Client: The site centres on a methionine, set among valines and an isoleucine, with lysines at the rim. It belongs to an anti-sigma factor antagonist from unclassified Ignavibacteria, and the binder is a 69-residue minibinder.

Target: MNFSQEKINGILVEHVHLSRATKDHAEQFKKFLMKDIEENHFDMIVDLSECEFIDSTFISALVTALKAINQKEGSLKIITNHSEVQSVLELTGMVKVFEVHKDVKEAVDSYRP

Starting design: QSIEELEKEIKKKMKELKKVMKDYGDDDPEDFIDLFEDLFEEAKKKNDKKELASILKSLQTMIKFFKNN

Predicted structure:
Amino acid sequence: MNFSQEKINGILVEHVHLSRATKDHAEQFKKFLMKDIEENHFDMIVDLSECEFIDSTFISALVTALKAINQKEGSLKIITNHSEVQSVLELTGMVKVFEVHKDVKEAVDSYRP
Amino acid sequence: QSIEELEKEIKKKMKELKKVMKDYGDDDPEDFIDLFEDLFEEAKKKNDKKELASILKSLQTMIKFFKNN
Repeated sequence: MNFSQEKINGILVEHVHLSRATKDHAEQFKKFLMKDIEENHFDMIVDLSECEFIDSTFISALVTALKAINQKEGSLKIITNHSEVQSVLELTGMVKVFEVHKDVKEAVDSYRP
Repeated sequence: QSIEELEKEIKKKMKELKKVMKDYGDDDPEDFIDLFEDLFEEAKKKNDKKELASILKSLQTMIKFFKNN
């Protein structure tokens, strides 16, 4: 399966089981996230730690989800530890709007005061 | 480069990004454009020249990103 989810401390963690997070799966991914938002999950972590590459269409799906979550006063955080994905997020300015963490523990811990 | 020049260039690049996204086959660019508009308005409100320059560079990079993929 390309996507799975788990709940950790009340936070929904969306695992992306793709080496290349691209347009081939972007629409399925967007539908998956929007369904979770419709089910009132407004604090989410998207785990891209298995992804070695991301394209513009997959980033667009993330931006759509971010906008929907922000309207609900929630948060969407990203996990990535692959240098190519980190570089794309930095160079495109996406780190200005996405909170990025290296692993699940760090991302979940960021919800604690 | 002055704050006014940066603001003018940012507006121009947001229009260009919208066109490039449509040309690349992404017919729904508004969430990206809204994202940059929000960053732009916040930087303008603060007269933050460094952040305006950073936004312009991000827009230029994003345009290249869509054109190359």

How do they meet?

Consultant: Every structure and outcome here reflects a computed view of the interface, not a laboratory measurement. The binder's second helix lays Phe32, Leu35, Phe36 and Leu39 across the target's Ile59, Val63, Met94 and Val97. Its third helix covers target Val88, Leu91 and Thr92, while acidic side chains pair with target Lys67 and Lys96.

Client: Taking that design as the template, what does the binder edit isoleucine 55 to tyrosine do?

Consultant: The variant is predicted to bind worse. Ile55, on the third helix, only grazes target Lys96, and tyrosine finds no lasting partner. Binder Leu39 and Glu51 both lose Lys96, and Phe32 leaves target Met94, so the ring may disturb its neighbours. The template keeps isoleucine.

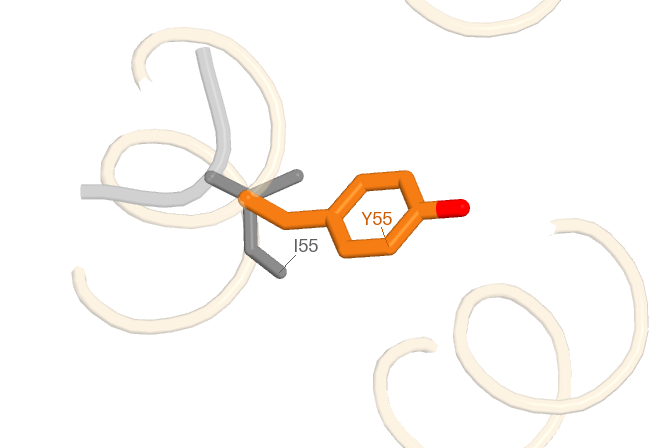
Isoleucine 55 to tyrosine, with the old side chain gray and the new one orange; target residues, otherwise blue, are too distant to appear. In every panel, a dashed line is a polar contact in that particular model; the text goes by what most predictions agree on, which may be fewer bonds.

Client: And serine 58 to aspartate?

Consultant: The prediction is essentially unchanged, so serine stays. Where this third-helix serine only brushes the target, aspartate rests against Thr92 and Gly93 and forms a salt bridge with Lys96. However, binder Thr61 loses its hydrogen bond to the backbone of target Leu91, which may offset the gain.

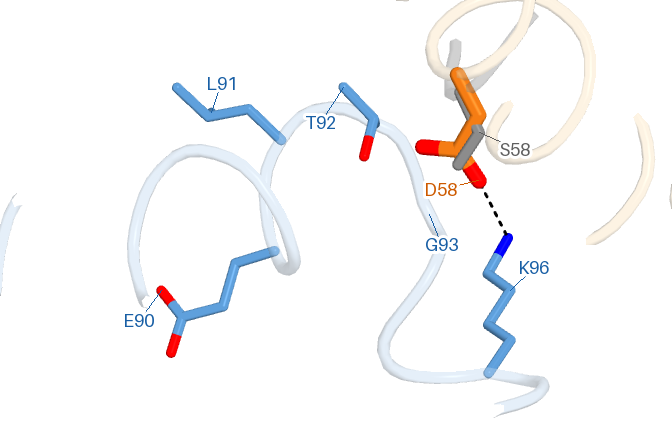
Serine 58 to aspartate, with target Leu91, Thr92, Gly93 and Lys96.

Client: What about phenylalanine 65 to tryptophan?

Consultant: It comes out behind in the prediction and is dropped. From the end of the third helix, either ring touches target Asp55, Ser56, Ile59, Val88 and Thr92. Binder Asp31 gains packing against target Thr64, but Thr61 again loses its backbone hydrogen bond. The larger ring reaches no new partner and may shift the helix.

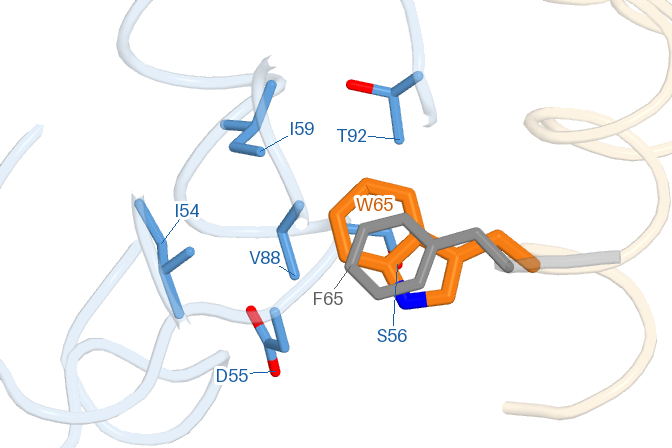
Phenylalanine 65 to tryptophan, with target Asp55, Ser56, Ile59, Val88 and Thr92.

Client: Suppose leucine 35 to tyrosine, phenylalanine 36 to methionine, methionine 62 to glutamine and phenylalanine 66 to histidine come together?

Consultant: That is computed to be strongly unfavorable, and none is kept. In the template, Leu35, Phe36 and Met62 all touch target Met94, while Phe66 meets target Ser56. The variant cannot be placed reliably on the target, so its contacts are unknown. Adding polar groups to a greasy face is a plausible cause, but no single edit can be blamed.

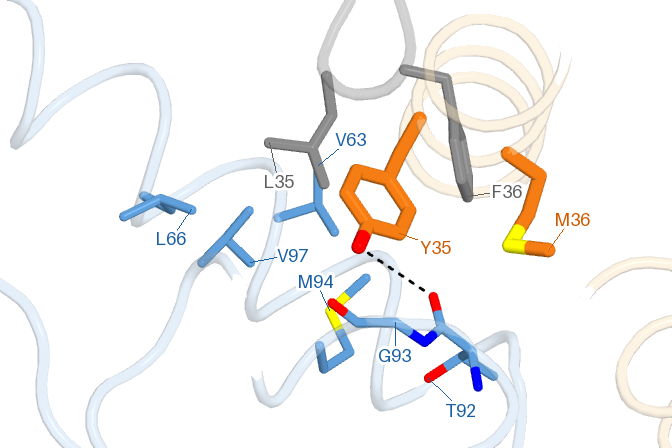
Leucine 35 to tyrosine and phenylalanine 36 to methionine, with target Val63, Met94 and Val97.

Client: How does threonine 61 to valine fare?

Consultant: It is predicted to bind better and becomes the template. Valine keeps this third-helix position against target Leu91 and Thr92, while giving up threonine's hydrogen bond to the Leu91 backbone. The two side chains have nearly the same shape, so a methyl group probably suits the neighbouring leucine better than a hydroxyl, which is costly to take out of water.

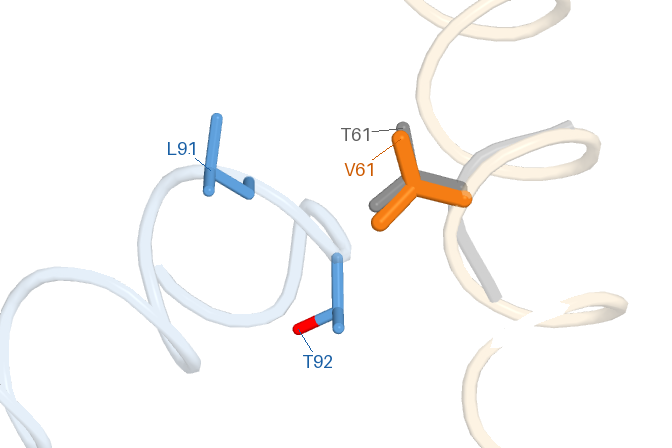
Threonine 61 to valine, with target Leu91 and Thr92.

Client: And phenylalanine 32 to methionine?

Consultant: This variant comes out ahead in the prediction and is carried forward. On the second helix, phenylalanine touches target Ile59, Ser60, Val63 and Met94, whereas methionine keeps only Ser60 and Val63. Binder Tyr24 also reaches target Thr57. A flexible chain may let the helix settle more comfortably, though the contacts alone do not explain the gain.

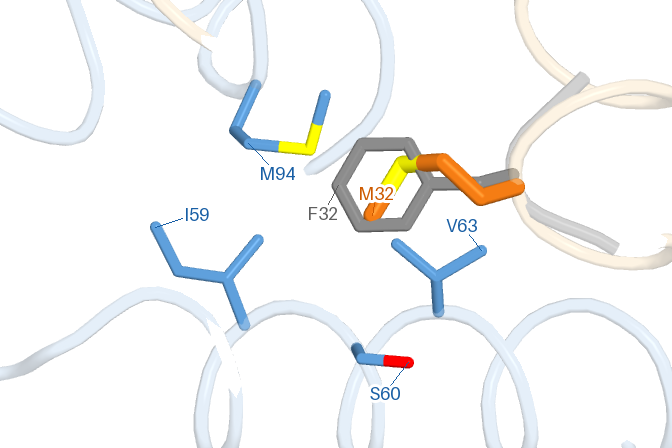
Phenylalanine 32 to methionine, with target Ile59, Ser60, Val63 and Met94.

Client: What happens with leucine 35 to phenylalanine, glutamate 51 to aspartate, valine 61 to threonine and phenylalanine 65 to tyrosine combined?

Consultant: The variant is predicted to bind far worse, so the template stands. Phe35 adds target Met94, Thr61 recovers its backbone hydrogen bond, and Tyr65 bonds to the backbone of target Ile54 but leaves Ile59 and Thr92. The shorter Asp51 loses the salt bridge to target Lys96. Binder Phe36 also comes off Met94, and Leu39 off target Lys96 and Val97. The new hydrogen bonds apparently cannot cover those losses, though the edits' effects cannot be separated.

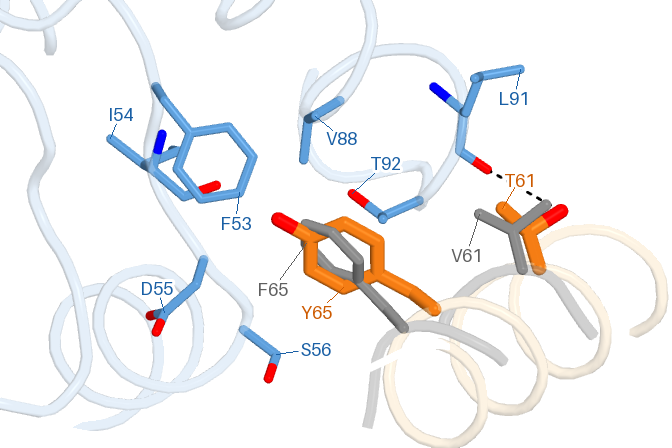
Phenylalanine 65 to tyrosine and valine 61 to threonine, with target Ile54, Asp55, Ser56, Val88, Leu91 and Thr92.

Client: What about leucine 35 to tryptophan alone?

Consultant: It falls far behind in the prediction, and leucine stays. Leu35 sits against target Val63 and Val97, and tryptophan trades Val63 for Leu66. Its second-helix neighbours Phe36 and Leu39 lose their hold on target Met94, Lys96 and Val97, suggesting that the bulky ring props the helix away from the surface.

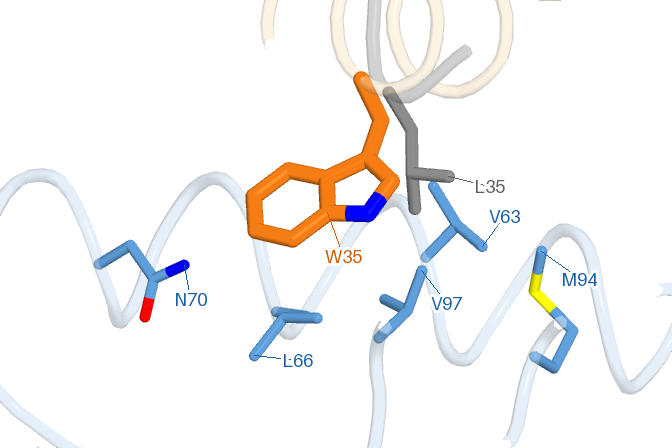
Leucine 35 to tryptophan, with target Val63, Leu66, Met94 and Val97.

Client: And phenylalanine 36 to tryptophan?

Consultant: That is computed to be about neutral and is not adopted. The larger ring keeps target Met94 and adds Gly93, while binder Tyr24 loses target Thr57. There seems to be room for bulk here, but little reward for it.

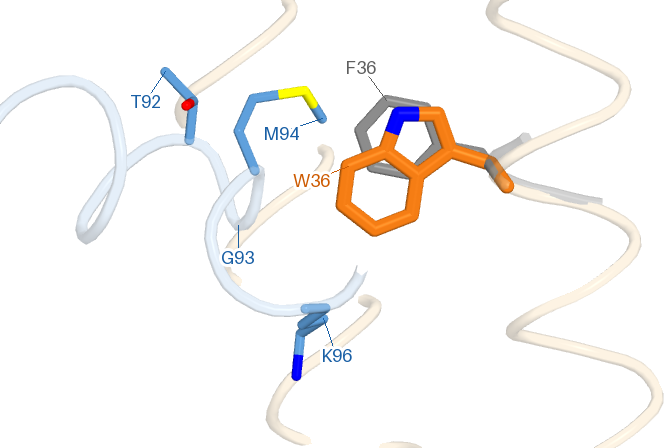
Phenylalanine 36 to tryptophan, with target Thr92, Gly93, Met94 and Lys96.

Client: What does phenylalanine 66 to valine do?

Consultant: The edit is computed to be favorable and joins the template. Both side chains touch target Ser56 from the end of the third helix. Binder Met32 now reaches target Met94, while Tyr24 leaves target Thr57. A large ring may be more than this small polar residue can accommodate, so trimming it could ease the fit elsewhere.

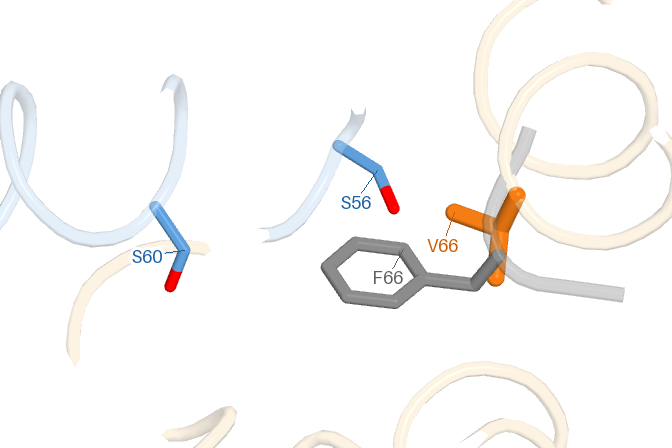
Phenylalanine 66 to valine, with target Ser56 and Ser60.

Client: How about phenylalanine 36 to methionine?

Consultant: Predicted binding is worse, so the ring stays. Phenylalanine lies against target Met94, which methionine scarcely reaches. Binder Val66 also loses target Ser56, although Asn69 picks up target Asp55. Since tryptophan is tolerated here, a broad aromatic face seems the better cover for Met94.

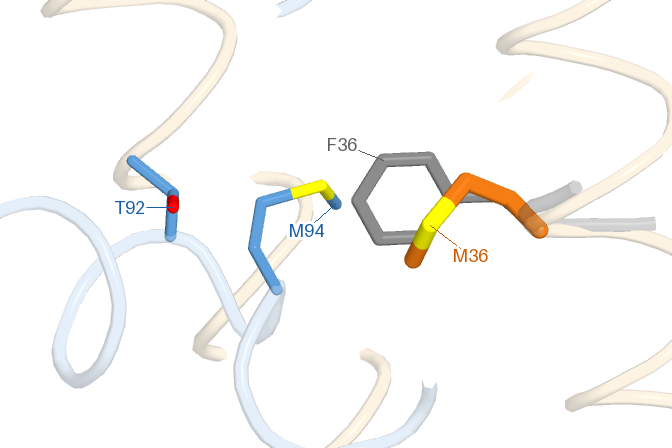
Phenylalanine 36 to methionine, with target Thr92 and Met94.

Client: And aspartate 34 to methionine?

Consultant: It comes out level in the prediction, leaving the template as it is. This second-helix position exchanges a salt bridge with target Lys67 for packing against the same lysine, and binder Asn69 gains target Asp55. Lysine has a hydrocarbon stem as well as a charge, so either kind of contact may serve.

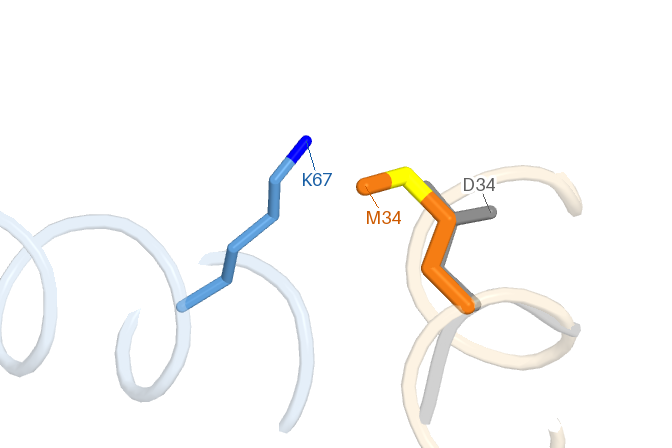
Aspartate 34 to methionine, with target Lys67.

Client: What about valine 20 to alanine, aspartate 27 to serine, phenylalanine 36 to tyrosine and phenylalanine 65 to methionine together?

Consultant: The combination is predicted to bind better, and all four enter the template. Position 20, in the first helix, and position 27, in the following loop, have no stable target contact before or after. Tyr36 keeps target Met94 and adds a hydrogen bond to the Thr92 backbone. Met65 holds target Asp55, Ser56 and Val88 but releases Ile59 and Thr92.

The surroundings rearrange too. Binder Leu35 gains Met94 as Met32 and Met62 lose it, and Ser58 bonds to the backbone of target Leu91 and takes over from Val61 against Thr92. The new backbone bonds may help, but no edit can be credited individually.

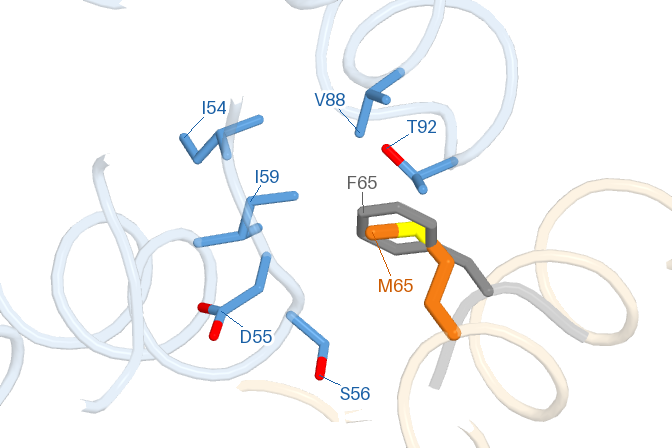
Phenylalanine 65 to methionine, with target Asp55, Ser56, Ile59, Val88 and Thr92.

Client: On this template, what does leucine 35 to tryptophan do?

Consultant: It is computed to be strongly unfavorable and is discarded. Tryptophan keeps target Val63 and Val97 and reaches Leu66, but loses Met94. Binder Ser58 also loses a hydrogen bond to the backbone of target Gly93. A large setback on two templates suggests that this spot has room for leucine but not for a double ring.

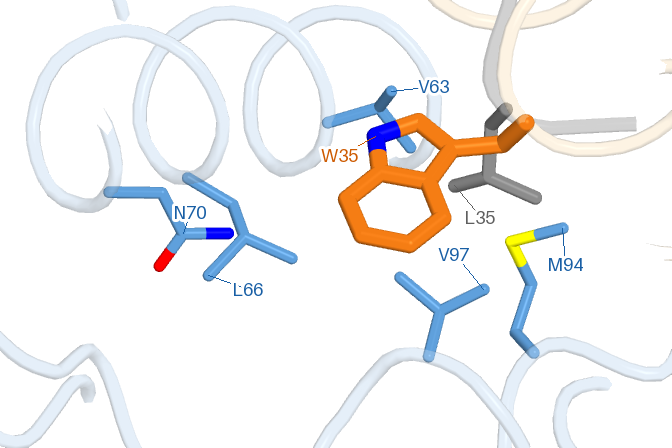
Leucine 35 to tryptophan, with target Val63, Leu66, Asn70, Met94 and Val97.

Client: And lysine 45 to asparagine?

Consultant: The prediction hardly moves, and lysine stays. Neither side chain engages the target from this part of the second helix, which probably explains the indifference.

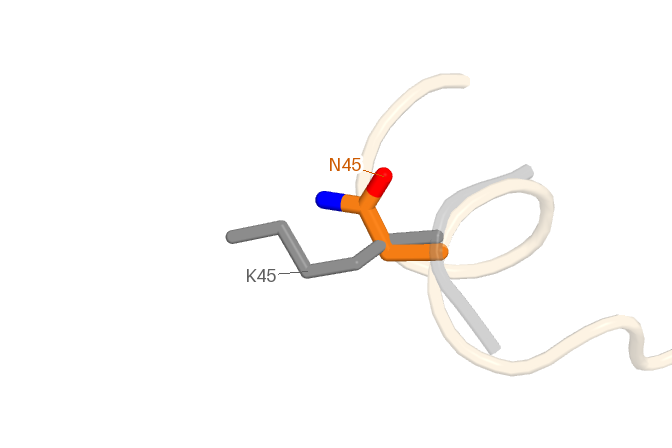
Lysine 45 to asparagine, with no target residue near enough to draw.

Client: How does aspartate 34 to glutamate compare?

Consultant: It is predicted to bind about equally well, so aspartate remains. Glutamate preserves the salt bridge with target Lys67 and adds packing against it. Together with the methionine variant, this points to a tolerant position.

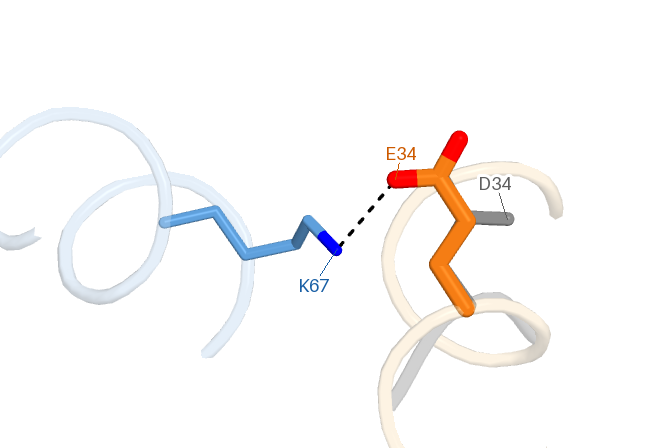
Aspartate 34 to glutamate, with target Lys67.

Client: What about leucine 59 to valine?

Consultant: The computed outcome is a tie, and the template keeps leucine. This third-helix position makes no lasting target contact with either residue, and the binder appears to accept the smaller one.

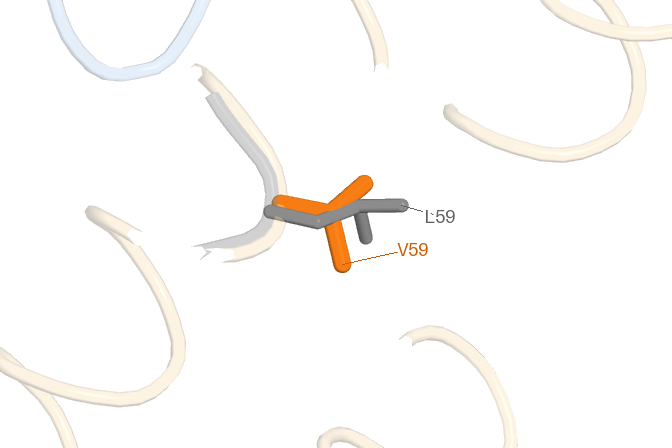
Leucine 59 to valine, with no target residue near enough to draw.

Client: And aspartate 26 to serine?

Consultant: It makes no clear difference to the prediction and is not kept. This loop aspartate bonds to target Ser60 in the starting design, but has no steady partner in the current template. Serine only skims target Thr57, so little seems lost or gained.

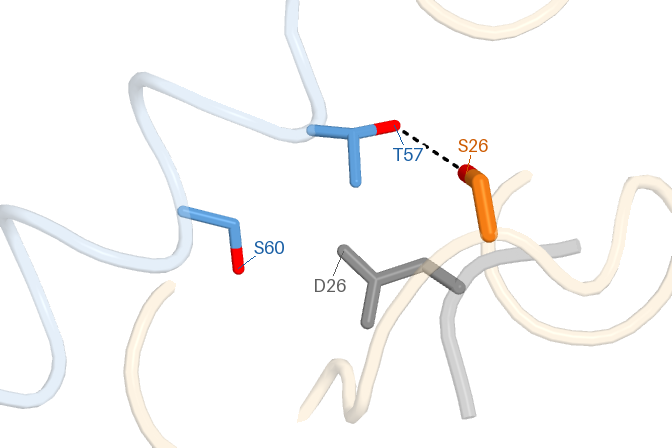
Aspartate 26 to serine, with target Thr57 and Ser60.

Client: Which design is best overall?

Consultant: The current template, which is predicted to bind far better than the start and has a confidently modelled interface. It carries valine 20 to alanine, aspartate 27 to serine, phenylalanine 32 to methionine, phenylalanine 36 to tyrosine, threonine 61 to valine, phenylalanine 65 to methionine and phenylalanine 66 to valine.

Its sequence is: QSIEELEKEIKKKMKELKKAMKDYGDSDPEDMIDLYEDLFEEAKKKNDKKELASILKSLQVMIKMVKNN

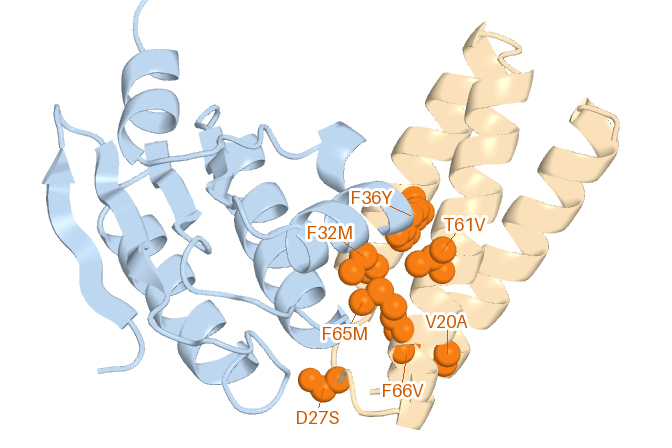
The whole final complex, with the target pale blue, the binder pale orange and side chains that differ from the start as orange spheres.

Client: So what does this target want from a binder?

Consultant: The predictions favor a hydrophobic face of moderate bulk over target Val63, Met94 and Val97. On the binder, that means flexible methionine at 32, leucine at 35 and an aromatic ring at 36, where tyrosine can also bond to the target backbone. Along the third helix, they favor valine at 61 against target Leu91, and valine over phenylalanine at 66. Methionine at 65 is supported only as part of a group.

Around that core, the best model has binder Asp31 and Asp34 meeting target Lys67, Glu51 and Ser54 meeting target Lys96, and Ser58 bonding to the target backbone, although positions 34 and 58 accept alternatives. The predictions disfavor tryptophan at 35 most clearly, and also tryptophan at 65, tyrosine at 55 and methionine at 36. They tend to favor side chains that fit without displacing their neighbours over ones that simply add bulk or another hydrogen bond.